# Filling a greasy groove between charges on a cupin surface

The target is a cupin domain-containing protein from Archaea; cupins are known for their compact beta-barrel fold. The site chosen on it poses a mixed chemical problem. Oily side chains from strands and loops form a surface that wants to be covered, yet lysines and glutamates stand around it, and loop backbone offers hydrogen bonds that only polar groups can use. A binder must satisfy all three without spoiling one for another.

The binder is a minibinder of 90 residues that meets the site with its second and third helices. Structures and binding changes alike come from a computational model judging predicted interfaces, not from measurement. Whether any of these designs really binds is unknown.

Target sequence: MEDVVVVRKGESKKTINLGAGPIRLLAKSETLEGMTVEIEPGKGIPKVYSHEGEEIRIVLEGEIEVEVSGKKYLLKQGDVMWQKSKLLHKIRNPGKKKAVYFSVDIPPSLEW

Starting binder sequence: SSAEELKKELEGMSEEELEEKIDEVLDRLDELVDKAVDAIQNGDVDVDEIYEQLKEANEEFKIVFVVLMKKQEENGGGDDDDDDDDEAAQ

Predicted complex (target, then binder):
């Protein structure tokens, strides 16, 4: 495991597209996982329910709507949201331009 | 285990088949989240059962996710390129 990793803008360690835009997996350690997620206008990615942990996200471009426990929060560029991962949540792009957010999950929630 | 059986089955699928599979799992997760929120708001006693279904669907998602990611990487193709020449720029 490397002690320092630099990922340049637009690059990733792994990329997957689930149909709504690329998910770029940037960094992973035993304790955390970082990624950027792009969401096309009007599309959503159901955030995978994570049973333990916490996550923090910041909107880099556009806007996202995050529904947590049935309540909707609109996050615009620069807004930050922290939540316990066990709270039910979904993320979508309600806008007309692509949305991009950076997220850190603690502990890691995806296998890659 | 059933997780290994599922992974083995998924590894035999094409990228298109895996894309259909991931869509199914994501739709199920979306529906289960809505169902759980409704049950919590209505005080429904079945919330625990819905959470178990969510846990199961989430484990399935994780398996499909990693297999699909490997398939997209192996095929290399899907994103290469589009390119370039952007005709909408005229």
């Amino acid at each position: 495991m490397e002690d320092v990793v630099v990922v340049r803008k637009g690059e990733s360690k792994k990329t997957i597209n689930l149909g709504a835009g690329p998910i770029r997996l940037l960094a992973k350690s035993e304790t955390l996982e970082g990624m950027t997620v792009e969401i096309e206008p009007g599309k959503g990615i159901p955030k995978v329910y994570s049973h333990e942990g916490e996550e923090i996200r910041i909107v880099l471009e556009g806007e996202i709507e995050v529904e947590v426990s049935g309540k909707k929060y609109l996050l615009k560029q620069g807004d930050v949201m922290w939540q316990k991962s066990k709270l039910l949540h979904k993320i979508r792009n309600p806008g007309k331009k692509k949305a991009v957010y950076f997220s850190v999950d603690i502990p890691p929630s995806l296998e890659w | 285990s059933s997780a290994e059986e599922l992974k083995k089955e998924l590894e035999g699928m094409s990228e298109e088949e895996l894309e259909e599979k991931i869509d199914e799992v994501l739709d199920r997760l979306d529906e289960l989240v809505d169902k759980a929120v409704d049950a919590i708001q209505n005080g429904d006693v079945d919330v625990d059962e819905i959470y178990e279904q969510l846990k199961e669907a989430n484990e399935e998602f994780k398996i499909v996710f990693v297999v699909l990611m490997k398939k997209q990487e192996e095929n290399g193709g899907g994103d290469d390129d589009d390119d370039d020449d952007d005709e909408a720029a005229q």

The starting binder is the first reference. Each mutant is compared with the current reference, and replaces it only if predicted to bind better.

## Around target Lys90 and Glu67

What if two substitutions are made together, aspartate 30 to serine on the binder's second helix and lysine 62 to valine on its third?

Result: Predicted affinity falls, and the reference stays. Asp30 packs on target Pro46 and Lys90 and forms a salt bridge with Lys90; Ser30 keeps only a hydrogen bond to that lysine. Val62 gains packing on target Glu111. Losing a negative charge beside Lys90 probably hurts, but the pair cannot be separated.

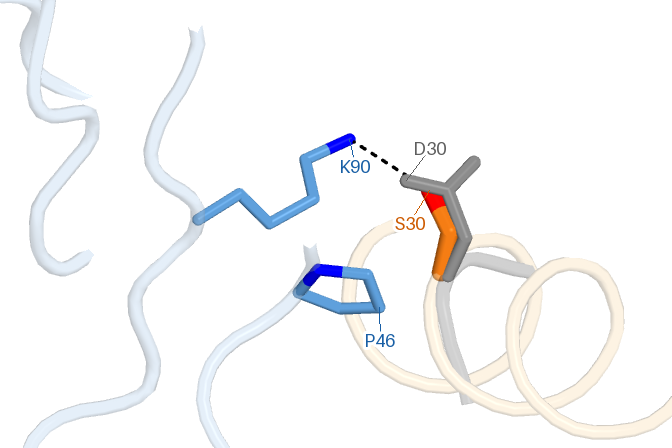
Aspartate 30 to serine, with the old side chain in gray, the new one in orange, and target residues Pro46 and Lys90 in blue. Here and below, any dashes link polar atoms that lie close in one sampled model; the text follows the consensus of the predictions, so the two can differ.

Can valine 37, farther along the second helix, become glutamate?

Result: This mutant is predicted to bind worse than the reference. Val37 packs on target Ser69 and Gly70. Glu37 instead hydrogen-bonds to the backbone of Gly70, but it sits close to target Glu67, and the whole binder shifts. Repulsion between like charges is a likely reason.

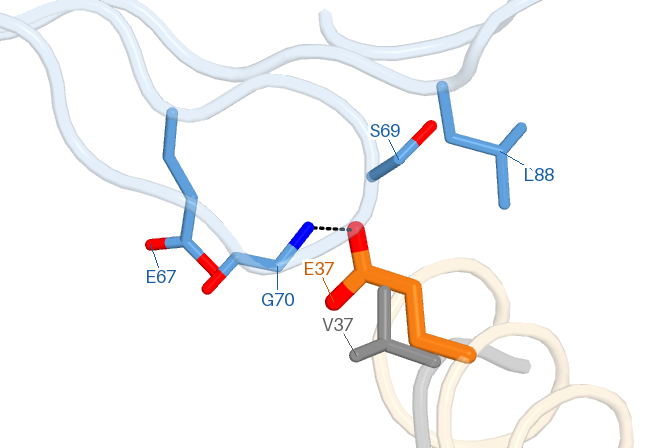
Valine 37 to glutamate, shown with target residues Glu67, Ser69, Gly70 and Leu88.

Does aspartate 34 to glutamate, which keeps the charge and lengthens the side chain, make a difference?

Result: It is expected to hurt. Both residues form a salt bridge with target Lys90 and both lie near the like-charged Glu67, so the local contacts hardly change. Elsewhere, Leu26 loses its packing on target Leu18, and Phe61 loses Val48. The longer side chain may fit less well, though the contacts do not settle it.

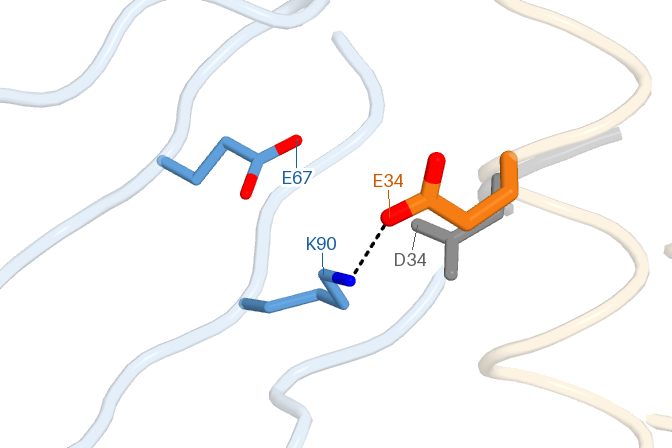
Aspartate 34 to glutamate, shown with target residues Glu67 and Lys90.

## Along the third helix

How much does leucine 54 matter if it is cut back to alanine?

Result: Predicted binding is weaker. Leu54 only grazes target Tyr49 and Leu88, and Ala54 only grazes Val48. Less oily surface is one possible cause, but contacts this slight do not really explain the drop.

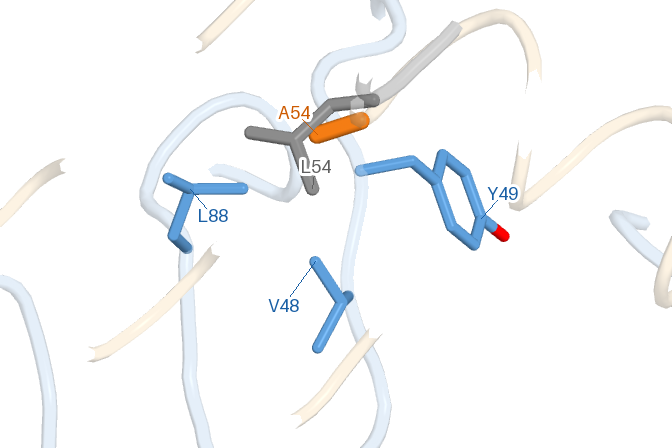
Leucine 54 to alanine, shown with target residues Val48, Tyr49 and Leu88.

Near the other end of the same helix, can glutamine 72 be replaced by alanine?

Result: The mutant is predicted to bind worse, so the reference is unchanged. The side chain of Gln72 hydrogen-bonds to the backbone of target Asn17, whereas Ala72 has no steady contact with the target. Alanine's side chain cannot form such a bond, which probably accounts for at least part of the loss.

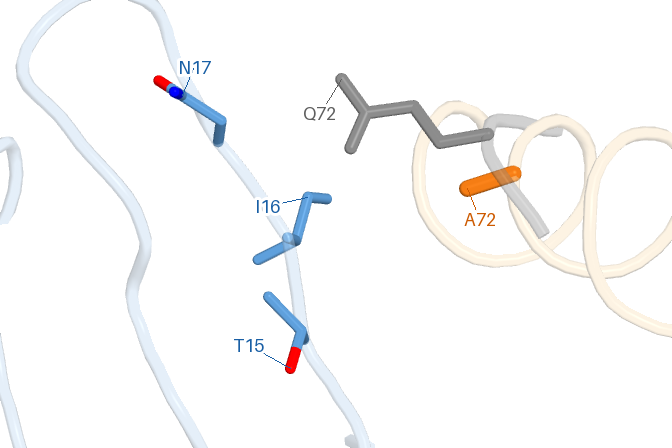
Glutamine 72 to alanine, shown with target residues Thr15, Ile16 and Asn17.

## The surface around target Leu18

What does glutamate 19 to methionine do, near the start of the binder's second helix?

Result: Predicted affinity rises, and this mutant becomes the reference. Glu19 has no steady contact with the target; Met19 packs on Leu18. Trading a charge for an oily side chain beside a leucine plausibly explains the gain.

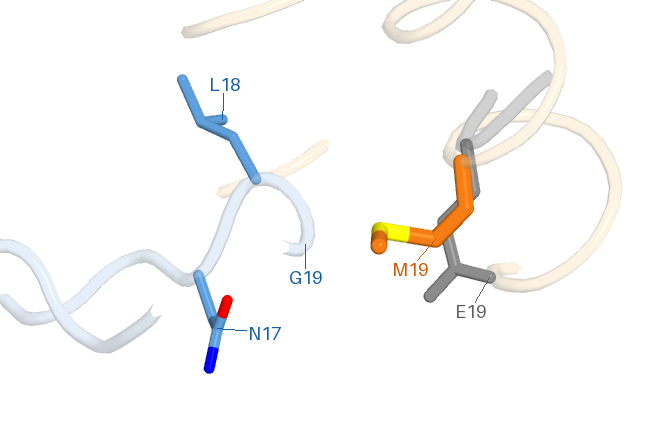
Glutamate 19 to methionine, shown with target residues Asn17, Leu18 and Gly19.

With Met19 in place, what follows from alanine 36 to valine on the second helix together with phenylalanine 65 to leucine on the third?

Result: Predicted binding is much weaker. Val36 gains packing on target Leu88, but Leu65 keeps only Ile16 and Leu18 of the Phe65 contacts and gives up Leu110. The smaller, non-aromatic side chain may fill the site poorly; which substitution does the harm is not isolated.

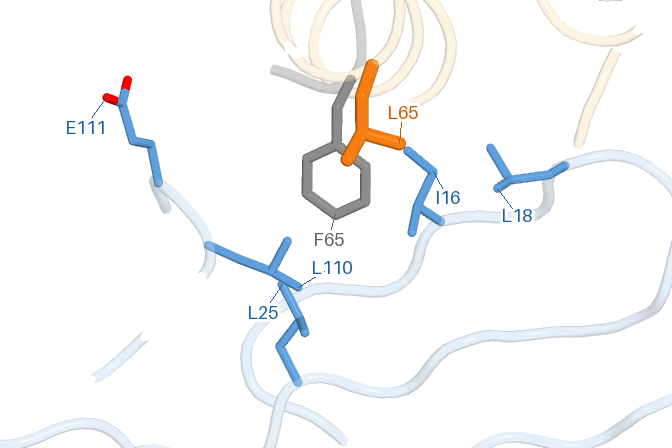
Phenylalanine 65 to leucine, shown with target residues Ile16, Leu18, Leu25, Leu110 and Glu111.

Could leucine 26 to isoleucine and asparagine 58 to tyrosine, one on each helix, work as a pair?

Result: Together they are expected to hurt. Ile26 keeps the packing of Leu26 on target Leu18 and Pro46. Tyr58 still packs on Val48, but its hydrogen bond moves from the backbone of Tyr49 to that of Ser109. Losing the Tyr49 bond may matter, yet nothing here assigns blame to either substitution.

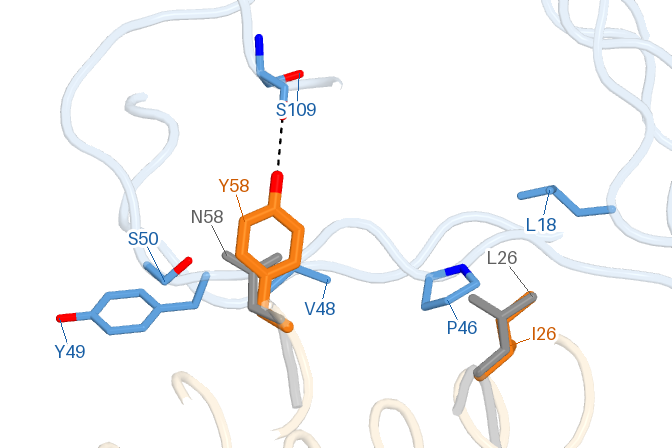
Leucine 26 to isoleucine and asparagine 58 to tyrosine, shown with target residues Leu18, Pro46, Val48, Tyr49, Ser50 and Ser109.

## The Pro46 loop and the Lys90 strand

Can aspartate 30, with its negative charge, give way to tyrosine?

Result: Yes, according to the model: predicted affinity rises and Tyr30 joins Met19 in the new reference. The salt bridge with target Lys90 is lost. In return, Tyr30 packs on Ile45, Val48 and Lys90 and hydrogen-bonds to the backbone of Ile45 and Ile91. An aromatic ring carrying a polar group probably suits this mixed surface.

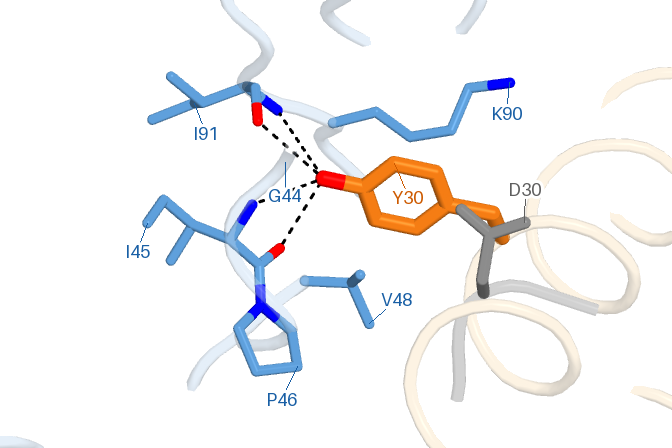
Aspartate 30 to tyrosine, shown with target residues Gly44, Ile45, Pro46, Val48, Lys90 and Ile91.

In this new setting, does leucine 26 to isoleucine alone matter?

Result: A large drop in predicted affinity follows. Leu26 now packs on target Gly44, Ile45 and Pro46, while Ile26 keeps only Pro46. The two side chains match in size and oiliness, so the difference in their branching is the likelier cause.

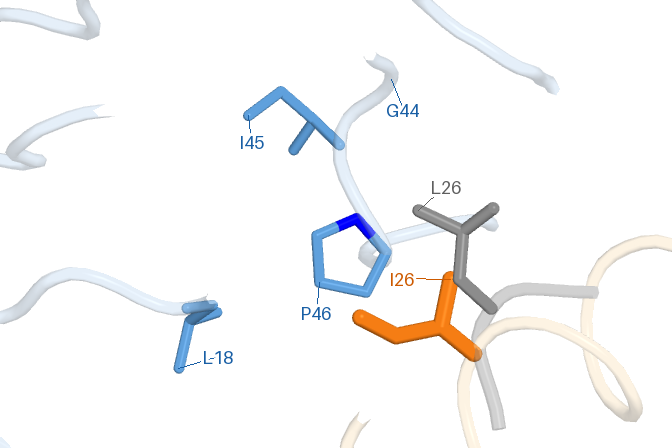
Leucine 26 to isoleucine, shown with target residues Leu18, Gly44, Ile45 and Pro46.

Would an oily side chain without a polar group do at position 30, as in tyrosine 30 to leucine?

Result: It is predicted to bind far worse, and Tyr30 stays. Leu30 packs on target Pro46 and Lys90 but loses Ile45, Val48 and both hydrogen bonds. Its side chain cannot make those bonds, so oiliness alone seems insufficient here.

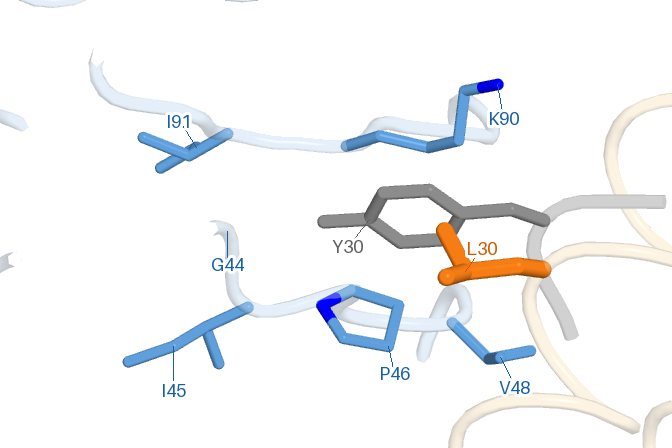
Tyrosine 30 to leucine, shown with target residues Gly44, Ile45, Pro46, Val48, Lys90 and Ile91.

One turn along, is there room for valine 33 to methionine?

Result: Predicted binding is much weaker. Val33 packs on target Val48, Leu88 and Lys90; Met33 gives up Val48, and the binder shifts. Met19 also loses Asn17 and Gly19, though it regains Leu18. The longer side chain may be too large for this spot.

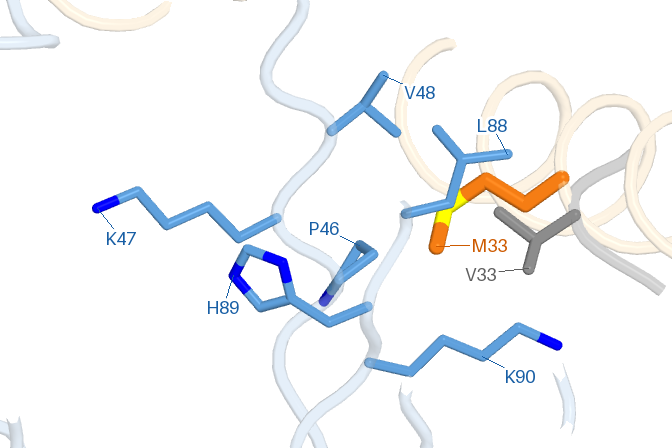
Valine 33 to methionine, shown with target residues Pro46, Lys47, Val48, Leu88, His89 and Lys90.

## Between target Trp112 and Glu67

If an aromatic ring sits at position 65, is a bigger one better, as in phenylalanine 65 to tryptophan?

Result: Here predicted affinity falls sharply. Trp65 keeps packing on target Ile16, Leu18, Leu110 and Trp112, adds Ile23, and hydrogen-bonds to the backbone of Glu111. Its own contacts therefore do not explain the loss. Leu26 lets go of Gly44 and Ile45, however, so the extra bulk may disturb the fit elsewhere.

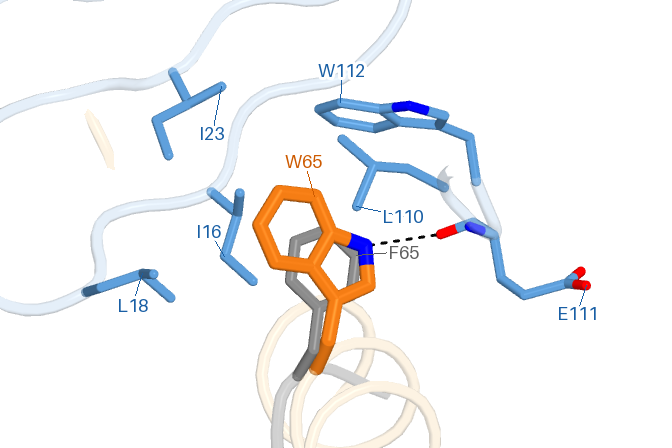
Phenylalanine 65 to tryptophan, shown with target residues Ile16, Leu18, Ile23, Leu110, Glu111 and Trp112.

What becomes of the site if aspartate 34 is changed to tryptophan?

Result: This mutant is predicted to bind far worse, and the model finds no placement of it that can be trusted. Asp34 forms a salt bridge with target Lys90, despite lying near Glu67. Tryptophan is bulky and uncharged, so it cannot replace that bridge, which may be why the fit fails.

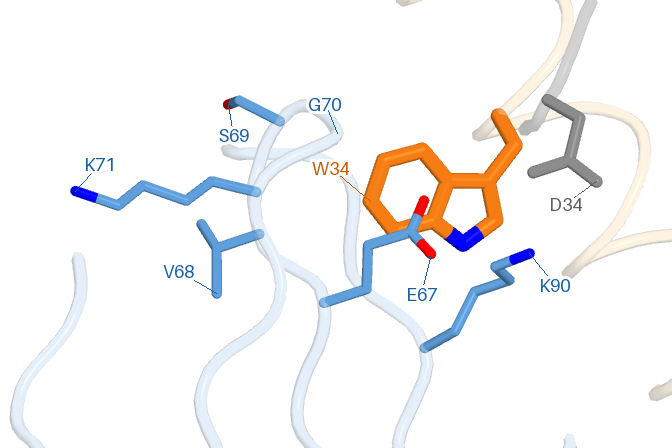
Aspartate 34 to tryptophan, with the mutant laid onto the earlier design's pose, shown with target residues Glu67, Val68, Ser69, Gly70, Lys71 and Lys90.

On the third helix, how do lysine 62 to glutamate and leucine 68 to phenylalanine fare together?

Result: They are expected to hurt badly. Lys62 packs on target Glu111, but Glu62 has no steady contact, as might be expected of two like charges. Phe68 keeps the packing of Leu68 on Ile16 and Leu18. The shares of the two substitutions remain unknown.

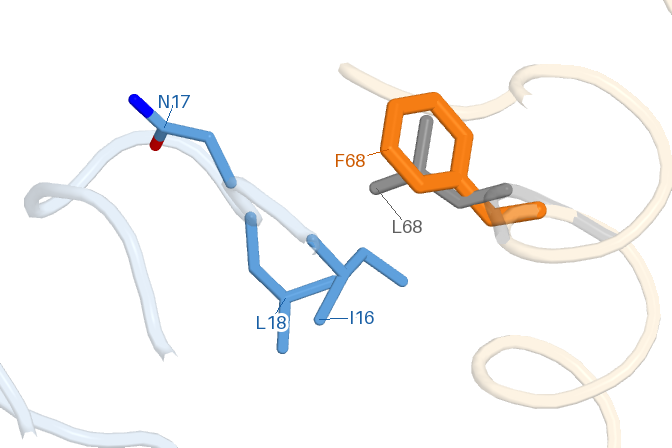
Leucine 68 to phenylalanine, shown with target residues Ile16, Asn17 and Leu18.

And valine 37 to isoleucine with methionine 69 to glutamine?

Result: The pair brings a large predicted loss. Ile37 still packs on target Ser69 and Gly70, and Gln69 keeps Ile16 and Trp112 while adding Lys14. Met19, however, loses Asn17 and Gly19. A polar side chain among oily neighbors may be a poor match, but the local contacts do not show why the drop is so large.

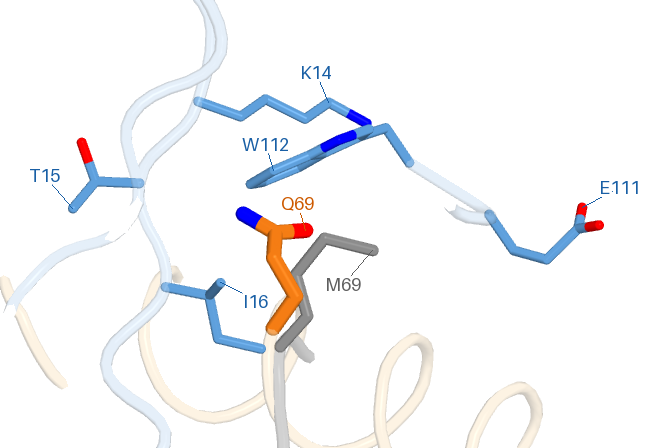
Methionine 69 to glutamine, shown with target residues Lys14, Thr15, Ile16, Glu111 and Trp112.

## The Tyr49 and His51 loop

What if two lysines on the third helix change at once, lysine 55 to aspartate and lysine 62 to asparagine?

Result: Predicted binding is stronger, and this mutant becomes the reference. Lys55 merely grazes target Tyr49, while Asp55 hydrogen-bonds to Tyr49 and His51. Asn62 keeps the packing on Glu111. The new hydrogen bonds are a plausible source of the gain, but the two substitutions are not tested apart.

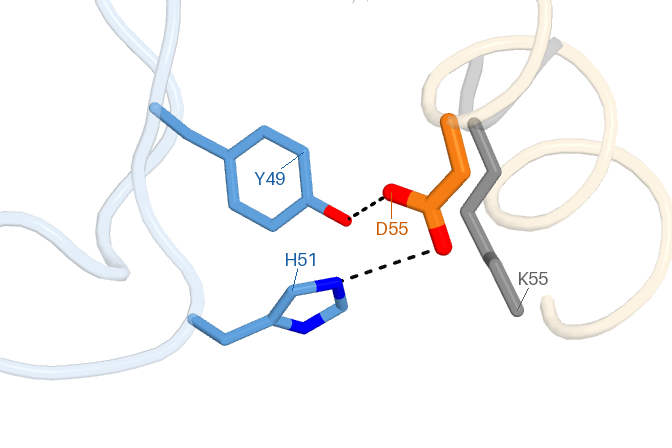
Lysine 55 to aspartate, shown with target residues Tyr49 and His51.

## What this target wants from a binder

This last reference is the overall best. It carries Met19, Tyr30, Asp55 and Asn62, and is predicted to bind far better than the starting binder.

Final binder sequence: SSAEELKKELEGMSEEELMEKIDEVLDRLYELVDKAVDAIQNGDVDVDEIYEQLDEANEEFNIVFVVLMKKQEENGGGDDDDDDDDEAAQ

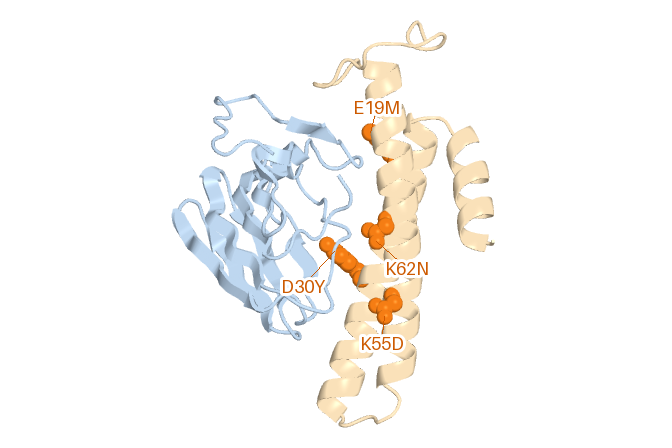
The whole final complex, with the target in pale blue, the binder in pale orange, and the side chains that differ from the start as orange spheres.

On the second helix, the predictions favor an oily side chain at 19, near target Leu18, and leucine at 26 against the Pro46 loop. Position 30 favors tyrosine, which combines packing with hydrogen bonds; leucine does far worse there. Valine suits 33 better than methionine. At 34, aspartate is preferred to glutamate and far preferred to tryptophan, consistent with a short negative side chain facing Lys90. At 37, near Glu67, a negative charge is best avoided.

On the third helix, Phe65 covers the oily surface between Ile16 and Trp112. Tryptophan is predicted to be much worse, and leucine also fails, though only in a pair. Gln72 earns its place by reaching the backbone of Asn17, and Leu54 is worth keeping even though its contacts are slight. Aspartate at 55 and asparagine at 62 are favored together, with their separate shares unknown. Leu68 and Met69 lie on the oily surface, but their replacements were tried only in pairs, so advice to keep them is tentative.

Overall, the predictions favor oily side chains of the right shape over merely larger ones, polar groups where they can reach a partner, and no negative charge beside the target's glutamates unless a lysine is there to answer it.